User: The target is a DUF1659 domain-containing protein from Lactobacillus: MAFEKLSQSVQFNYVNEGKYGKNGKTREYKNVKFDAGADQLLTVGGALSNLMGDELGKATLITKHAIKKD

The starting binder is a nanobody: QVQLQESGGGLVQAGGSLRLSCAASGSTDSIVYVGWYRQAPGKQRELLASINKVLPDIYADSVKDRFTISRDNAKNTVYLQINSLKPEDTAVYYCNSEIALSRGGSADYWGQGTQVTVSS

Predicted starting complex, target first:
Amino acid sequence: MAFEKLSQSVQFNYVNEGKYGKNGKTREYKNVKFDAGADQLLTVGGALSNLMGDELGKATLITKHAIKKD
Amino acid sequence: QVQLQESGGGLVQAGGSLRLSCAASGSTDSIVYVGWYRQAPGKQRELLASINKVLPDIYADSVKDRFTISRDNAKNTVYLQINSLKPEDTAVYYCNSEIALSRGGSADYWGQGTQVTVSS
């Protein structure tokens, strides 16, 4: 029995209390490469925050797996 | 260290096209992200399109039908094809690259910009 990765997405939460309130604004990006590194993801999320003028708060990687029989 | 050089700007009539180039030199294998931005006088710099190592290419909604980002790995060059140009596209176009550093830091590098002027 083994896990097989099916897909990955990343959620970046951007912080600006005046603009978004205490919960921030979450943007999700699908089709994240399976070998993506955490440093690489944080760098990309930070680069995208410059467009918004907002601080990158949290980043969450979401990975979906199949559970394979035998 | 990364150095970036933009080229391909100029004066063009409305409806025209240009291909902007962002040539990278130095420690180019470390680049994780390249973004094309523009800034018109008195306006904030805006992201137009980006290419990176971990996600699909990202486009601003305002330009996704007209602009295309691409990469030539052999030349370490990222291109922005800008079609159906309008006078409101007049701006200085910049490329930016970012390198992931160990322990969560990053370094970013900017070119000097290339002027695009669209006449009616």

How does it sit?

Advisor: Numbering runs sequentially along each chain. The structures are models, and every binding outcome is a prediction drawn from them, not a measurement.

In the binder's CDR2, Val54 shares a backbone hydrogen bond with target Lys33 and nestles among target Ala36, Gln40, Leu41 and Val44. Binder Asn52, Leu55, Pro56 and Ile58 extend this patch across target Tyr29, Asn31, Val32, Val44 and Leu48. CDR1, CDR3 and framework Leu47 lie along the target's helical surface from Asp39 to Leu51.

User: The first trial makes Ala100Ser and Gly104Asn in CDR3. Ala100 rests on target Asp39, which Gly104 only grazes. What happens?

Advisor: Predicted binding is unchanged, so the starting design remains the current lead. Ser100 trades its Asp39 contact for a hydrogen bond to target Thr43, and Asn104 finds no lasting partner. An exposed hydrogen bond may gain little over bonding to water.

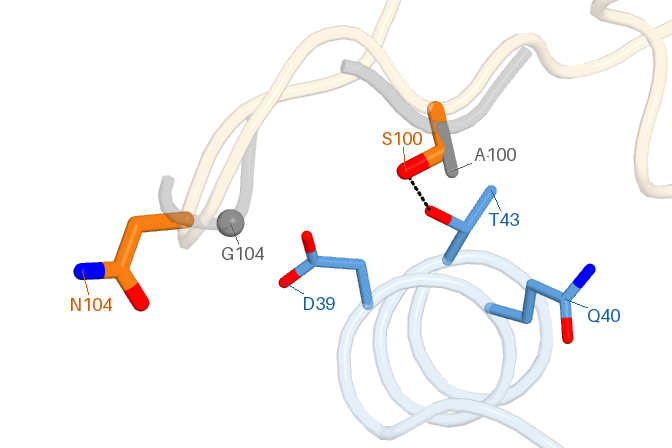
Ala100Ser and Gly104Asn near target Asp39, Gln40 and Thr43, with old side chains gray, new ones orange and target residues blue. The close-ups each come from a single predicted structure, whose polar contacts are dashed; the text goes by what most predictions agree on, which may be fewer bonds.

User: What about Asn52Ser and Asp57Leu in CDR2? Asn52 lies against target Val44, while Asp57 has no stable contact.

Advisor: The modelled interaction gets stronger, and both mutations enter the current lead. Ser52 still meets Val44, and Leu57 has no steady partner. A smaller residue may fit better at 52, or losing the charge at 57 may help, but the contacts don't settle it.

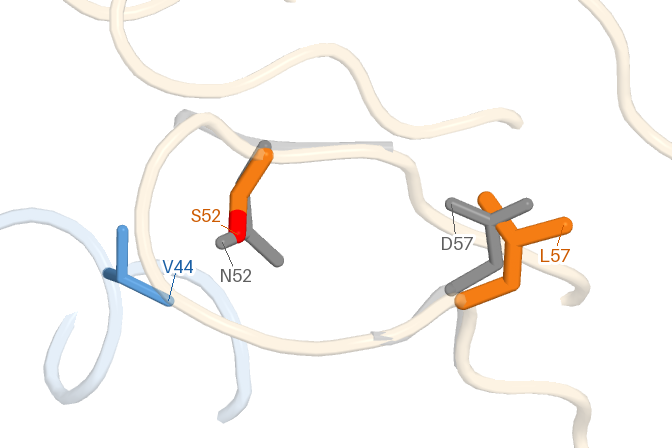
Asn52Ser and Asp57Leu, with target Val44.

User: Ser50 brushes target Leu48, and Ile58 sits on target Tyr29 and Leu48. How do Ser50Gly and Ile58Tyr fare?

Advisor: The pair scores far below the current lead and is dropped. No reliable binding pose emerges, so there are no contacts to read. Tyrosine may crowd the patch, or glycine may loosen the strand supporting CDR2.

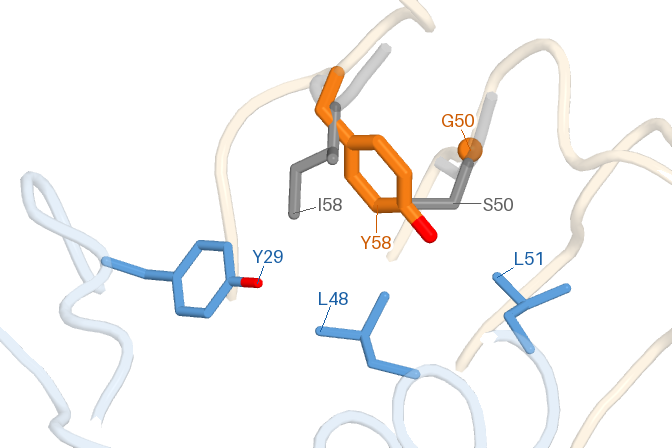
Ile58Tyr and Ser50Gly beside target Tyr29, Leu48 and Leu51.

User: And Val32Phe with Gly105Ser? Binder Val32, in CDR1, lightly touches target Gln40 and Val44, and Gly105 skims target Thr43.

Advisor: Predicted binding is greatly reduced, and neither is kept. Phe32 presses on target Gln40, Thr43 and Val44, while Ser105 has no steady contact. Binder Ser52, Glu98 and Ala100 lose their former partners, with Glu98 shifting to Thr43. The ring may wedge the surfaces apart, though it isn't tested alone.

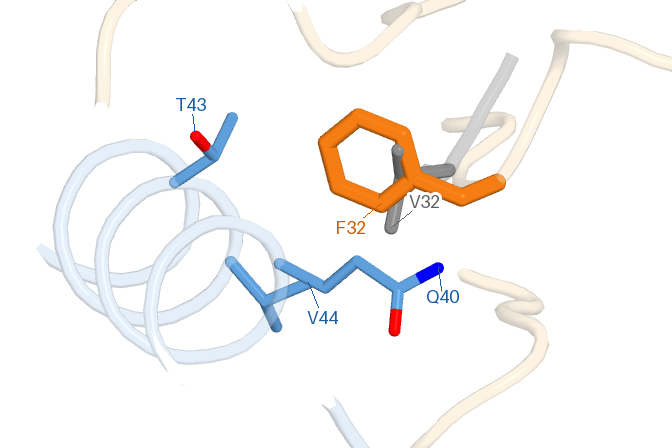
Val32Phe against target Gln40, Thr43 and Val44.

User: Glu98, in CDR3, contacts target Ala47. What does Glu98Lys do?

Advisor: This variant is predicted to bind better and becomes the current lead. Lys98 reaches target Thr43 as well as Ala47. The backbones of binder Arg103 and Gly105 now hydrogen-bond to target Asp39 and Thr43 respectively, and binder Leu47 meets target Asn50, although the Ala100 contact with Asp39 and the Ser106 contact with Thr43 fade. No salt bridge appears, so lysine's long chain probably helps by reseating CDR3 on the helix.

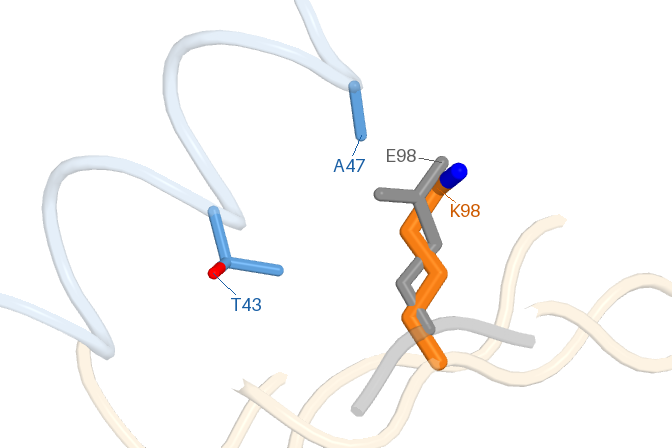
Glu98Lys beside target Thr43 and Ala47.

User: How about Ser102Pro with Gly105Arg? Ser102 grazes target Asp39, and Gly105 has that backbone bond to target Thr43.

Advisor: Predicted binding stays about the same, and the current lead stands. Pro102 still grazes Asp39, and Arg105 keeps the bond, which needs no particular side chain.

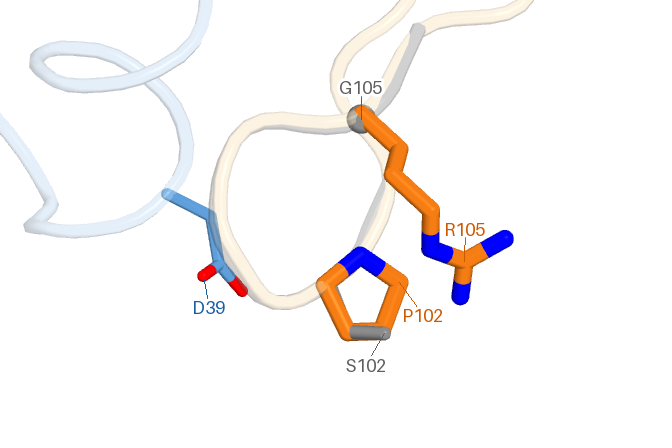
Gly105Arg and Ser102Pro, with target Asp39.

User: What if Ser102Pro comes alone, at that same light contact with target Asp39?

Advisor: It scores level with the current lead and isn't adopted. The contact stays marginal, and the loop seems to accept proline's rigidity without profiting from it.

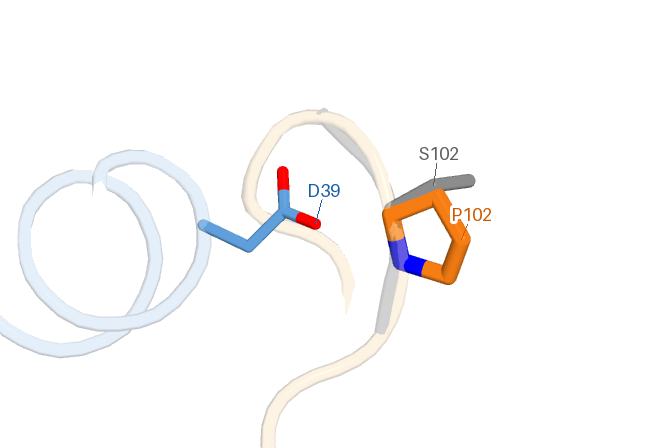
Ser102Pro near target Asp39.

User: Consider Val54Gln, Ala100Ser and Arg103Lys. Val54 bonds to target Lys33 and sits among target Ala36, Gln40, Leu41 and Val44. Ala100 now touches target Gln40 and Thr43, and Arg103's backbone bonds to target Asp39.

Advisor: The modelled interaction gets weaker, so all three are set aside. Gln54 keeps the Lys33 bond and adds one to Gln40, but loses Val44. Ser100 adds hydrogen bonds to Thr43 and the Asp39 backbone, and Lys103 keeps its backbone bond. A polar amide in a largely hydrophobic pocket is the likeliest cost, despite the extra hydrogen bonds.

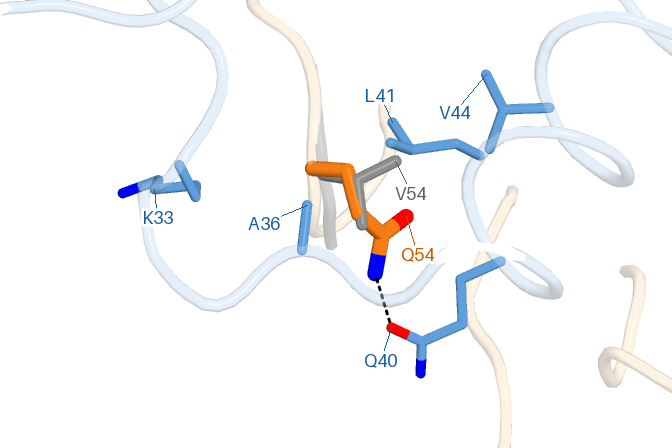
Val54Gln among target Lys33, Ala36, Gln40, Leu41 and Val44.

User: Binder Tyr33 covers target Val44 and Ala47, and Leu55 touches target Tyr29, Val32 and Val44. What comes of Tyr33Met and Leu55His?

Advisor: The design is predicted to bind far worse, with no dependable pose, and is discarded. Polar histidine may suit leucine's hydrophobic site poorly, though losing the tyrosine ring could also matter.

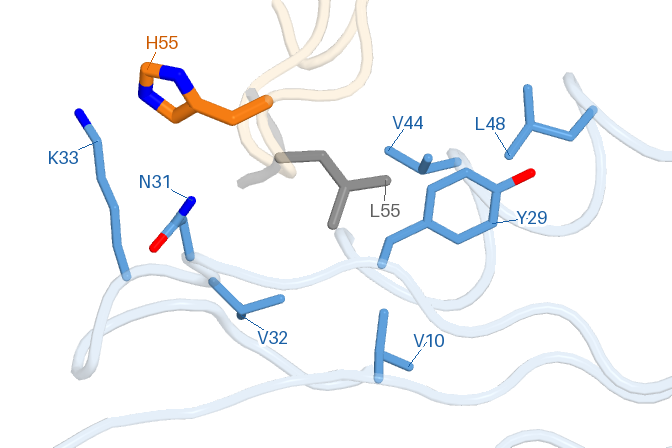
Leu55His near target Tyr29, Val32 and Val44.

User: What about Gly105His, where the backbone bonds to target Thr43?

Advisor: Predicted binding is unchanged, so the current lead keeps its glycine. His105 preserves the bond, while binder Ala100 moves from Thr43 to target Asp39. The side chain at 105 appears to contribute little.

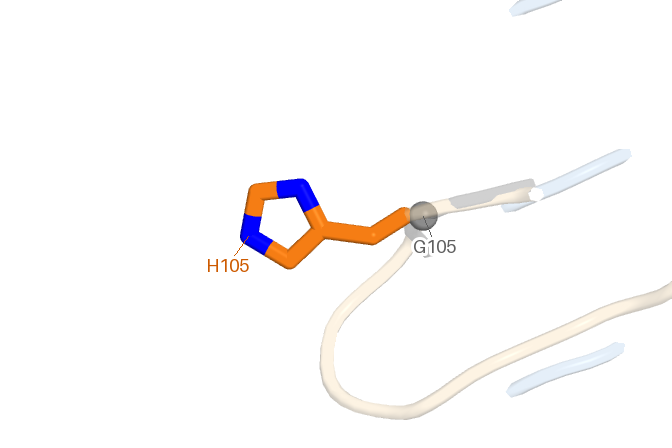
Gly105His, with no target residue near enough to draw.

User: Suppose Val54Gln comes with Ser106Gln. Val54 fills its pocket beside target Leu41 and Val44, and Ser106 only skims target Thr43.

Advisor: That scores far below the current lead and isn't retained. Gln54 again bonds to target Gln40 and loses Val44, while Gln106 remains peripheral. Binder Leu47 gains a backbone bond to target Asn50, and Leu55 reaches target Val10. Suspicion falls again on Gln54, but the contacts don't explain the larger drop.

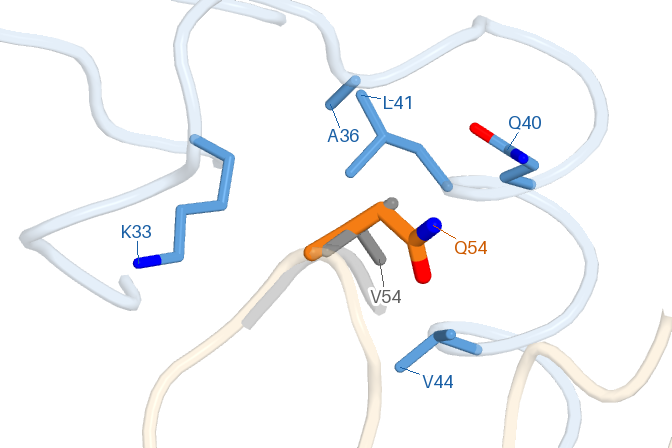
Val54Gln with target Lys33, Ala36, Gln40, Leu41 and Val44.

User: How do Tyr33Trp, Val54Ala and Ile58Arg do together? Tyr33 lies on target Val44 and Ala47, Val54 occupies the pocket, and Ile58 meets target Tyr29 and Leu48.

Advisor: Predicted binding is reduced, and the current lead holds. Trp33 adds Leu48, but Arg58 loses it. Ala54 retains only the bond to target Lys33 and the contact with target Leu41. Binder Tyr37 and Leu47 also lose contacts, though small gains appear elsewhere. An underfilled pocket and a charge beside hydrophobic residues are both plausible causes.

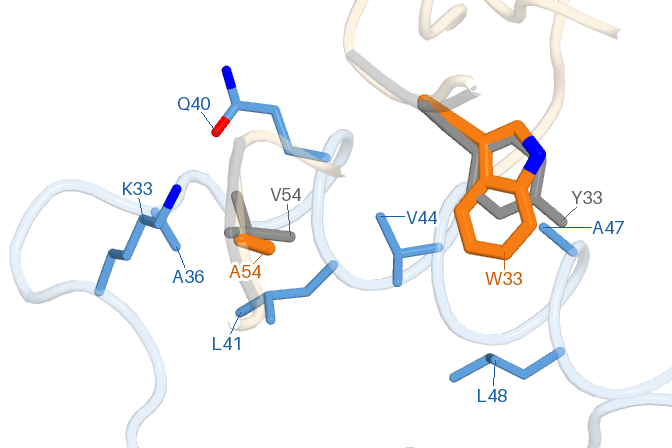
Val54Ala and Tyr33Trp near target Lys33, Leu41, Val44, Ala47 and Leu48.

User: Binder Lys53 makes only glancing contact with target Lys33 and Gln40. Does Lys53Leu matter?

Advisor: The modelled interaction is about as strong as before, and the mutation isn't carried forward. Leu53 is equally peripheral, which probably explains it. Binder Leu47 gains a backbone bond to target Asn50 without evident benefit.

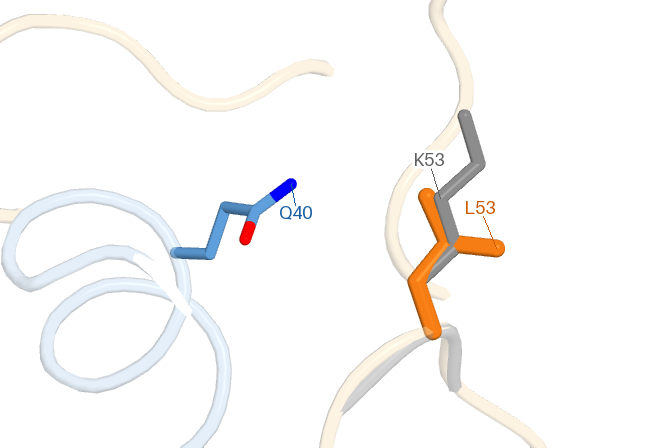
Lys53Leu beside target Gln40.

User: And Arg103Glu, at the residue whose backbone bonds to target Asp39?

Advisor: It scores about the same as the current lead, which stays. Glu103 keeps the bond, and the backbones of binder Arg45 and Leu47 bond to target Asn50. Tolerance of a reversed charge suggests that the backbone does the work at 103.

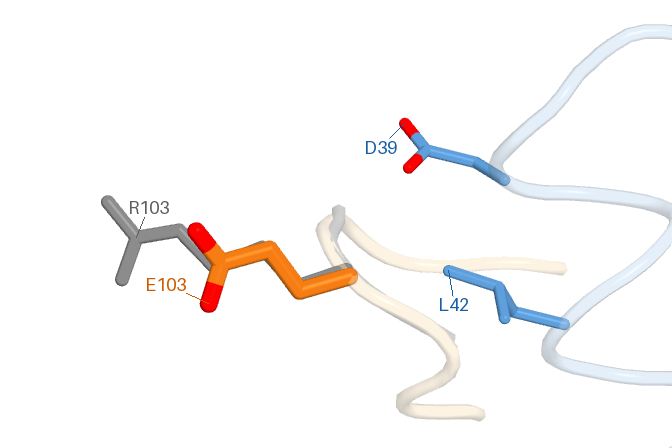
Arg103Glu near target Asp39 and Leu42.

User: Ser52 rests on target Val44, and Lys53 brushes target Lys33 and Gln40. What about Ser52Leu with Lys53Trp?

Advisor: The modelled interaction gets much weaker, no convincing pose is found, and both are dropped. Since 53 accepts leucine, crowding at 52 is a reasonable guess, but bulky tryptophan could also be responsible.

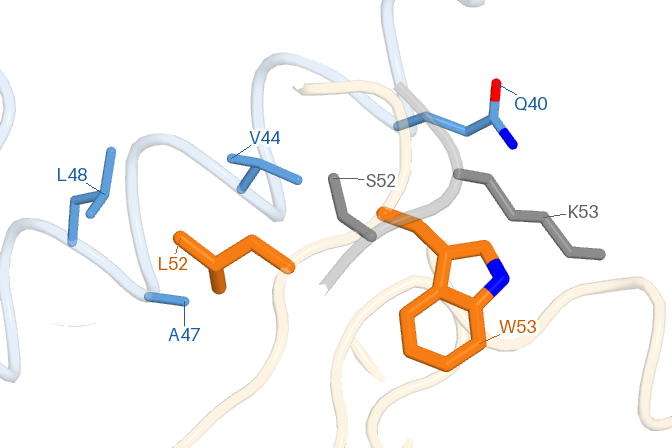
Ser52Leu and Lys53Trp near target Gln40, Val44, Ala47 and Leu48.

User: Binder Val32 now rests against target Gln40. How does Val32Lys fare?

Advisor: It is predicted to bind far worse and is rejected. This mutation alone leaves the model without a trustworthy pose. A long, charged side chain probably cannot fit so close to the helix.

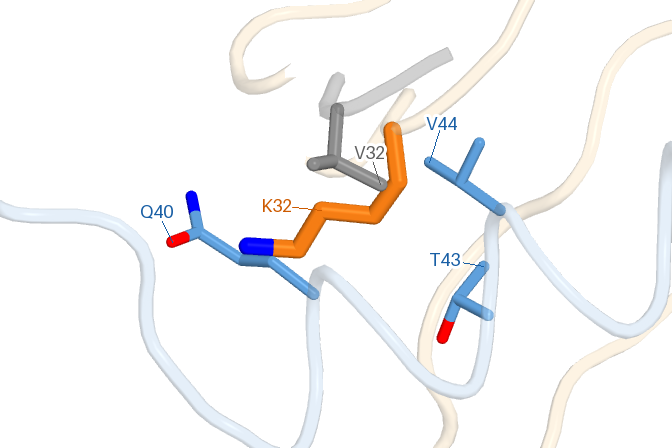
Val32Lys facing target Gln40, Thr43 and Val44.

User: What of Ile58Val, Gly105Arg and Ala107Leu? Ile58 touches target Tyr29 and Leu48, Gly105's backbone bonds to target Thr43, and Ala107 has no steady contact.

Advisor: Predicted binding is improved, and all three join the current lead. Val58 and Arg105 keep the old contacts, and Leu107 has no stable partner. The backbones of binder Arg45 and Leu47 bond to target Asn50, but that also happens in a trial with no gain. Valine may fit more snugly, or leucine may steady CDR3; the contacts cannot assign the credit.

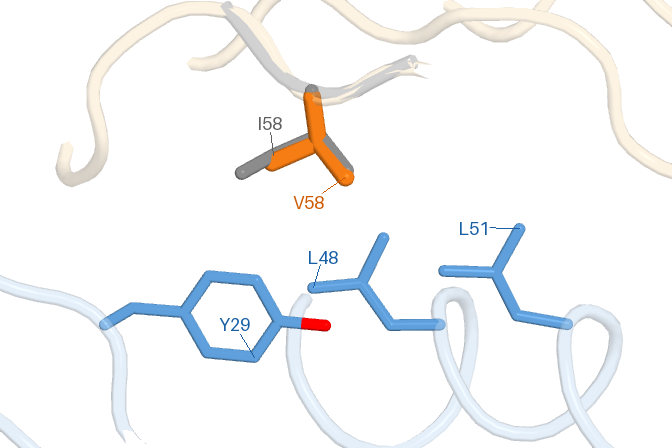
Ile58Val beside target Tyr29, Leu48 and Leu51.

User: What happens with Val32Leu, Tyr33Met and Ala100Leu? Binder Val32 meets target Gln40, Tyr33 covers target Val44 and Ala47, and Ala100 touches target Gln40 and Thr43.

Advisor: The variant scores below the current lead and isn't kept. Leu32 adds Thr43 and Val44, Met33 adds target Leu48, and Leu100 trades Thr43 for target Asp39. Binder Ser52 loses Val44, and Arg45 and Arg103 lose their backbone bonds, though Gly104 gains one to Asp39. As with Phe32, extra bulk may displace neighbouring contacts, but no single mutation can be blamed.

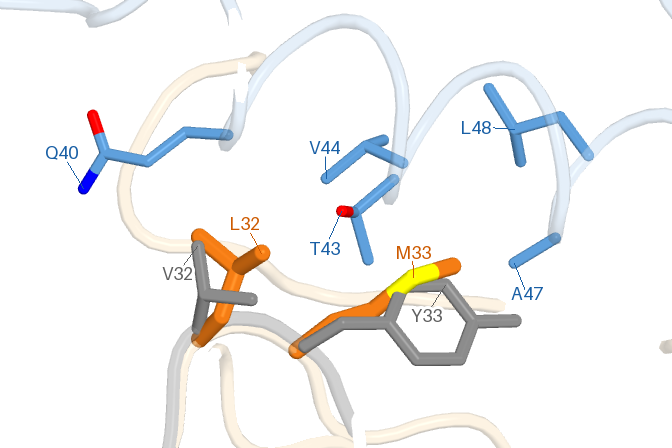
Val32Leu and Tyr33Met against target Gln40, Thr43, Val44, Ala47 and Leu48.

User: Which design is best overall?

Advisor: The one carrying Asn52Ser, Asp57Leu, Ile58Val, Glu98Lys, Gly105Arg and Ala107Leu. It is predicted to bind far better than the start, with a confidently modelled interface.

Its sequence is: QVQLQESGGGLVQAGGSLRLSCAASGSTDSIVYVGWYRQAPGKQRELLASISKVLPLVYADSVKDRFTISRDNAKNTVYLQINSLKPEDTAVYYCNSKIALSRGRSLDYWGQGTQVTVSS

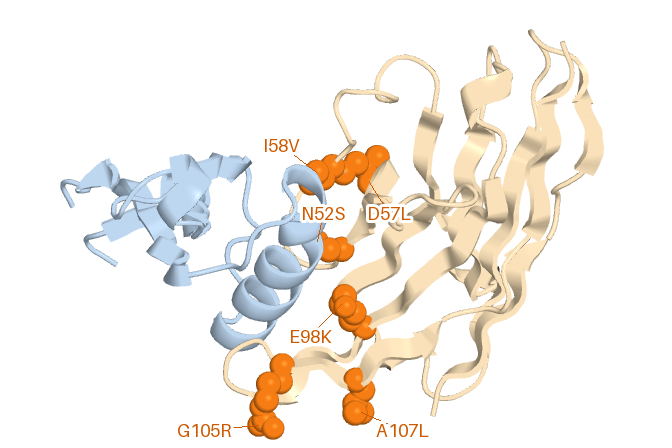
The whole final complex, with the target pale blue, the binder pale orange and side chains that differ from the start as orange spheres.

User: So what does this target want from a binder?

Advisor: The predictions favor compact hydrophobic side chains in CDR2: valine at 54, filling the pocket by target Leu41 and Val44 while its backbone bonds to target Lys33; leucine at 55; and valine or isoleucine at 58, against target Tyr29 and Leu48. Along the helix, they favor a small residue at 52, valine at 32, tyrosine at 33 and lysine at 98, the only gain traced to a single mutation.

Binder positions 103 and 105 hold target Asp39 and Thr43 through backbone bonds and, like 53 and 102, tolerate the substitutions tried alone. Framework Tyr37, Arg45 and Leu47 complete the interface around target Asn50.

The predictions argue against lysine at 32 and, less certainly because the mutations come in groups, against bulk at 32, 52 or 58, shrinking 54, and polar or charged side chains at 54, 55 or 58. They favor a close fit over extra contacts or hydrogen bonds that disturb it.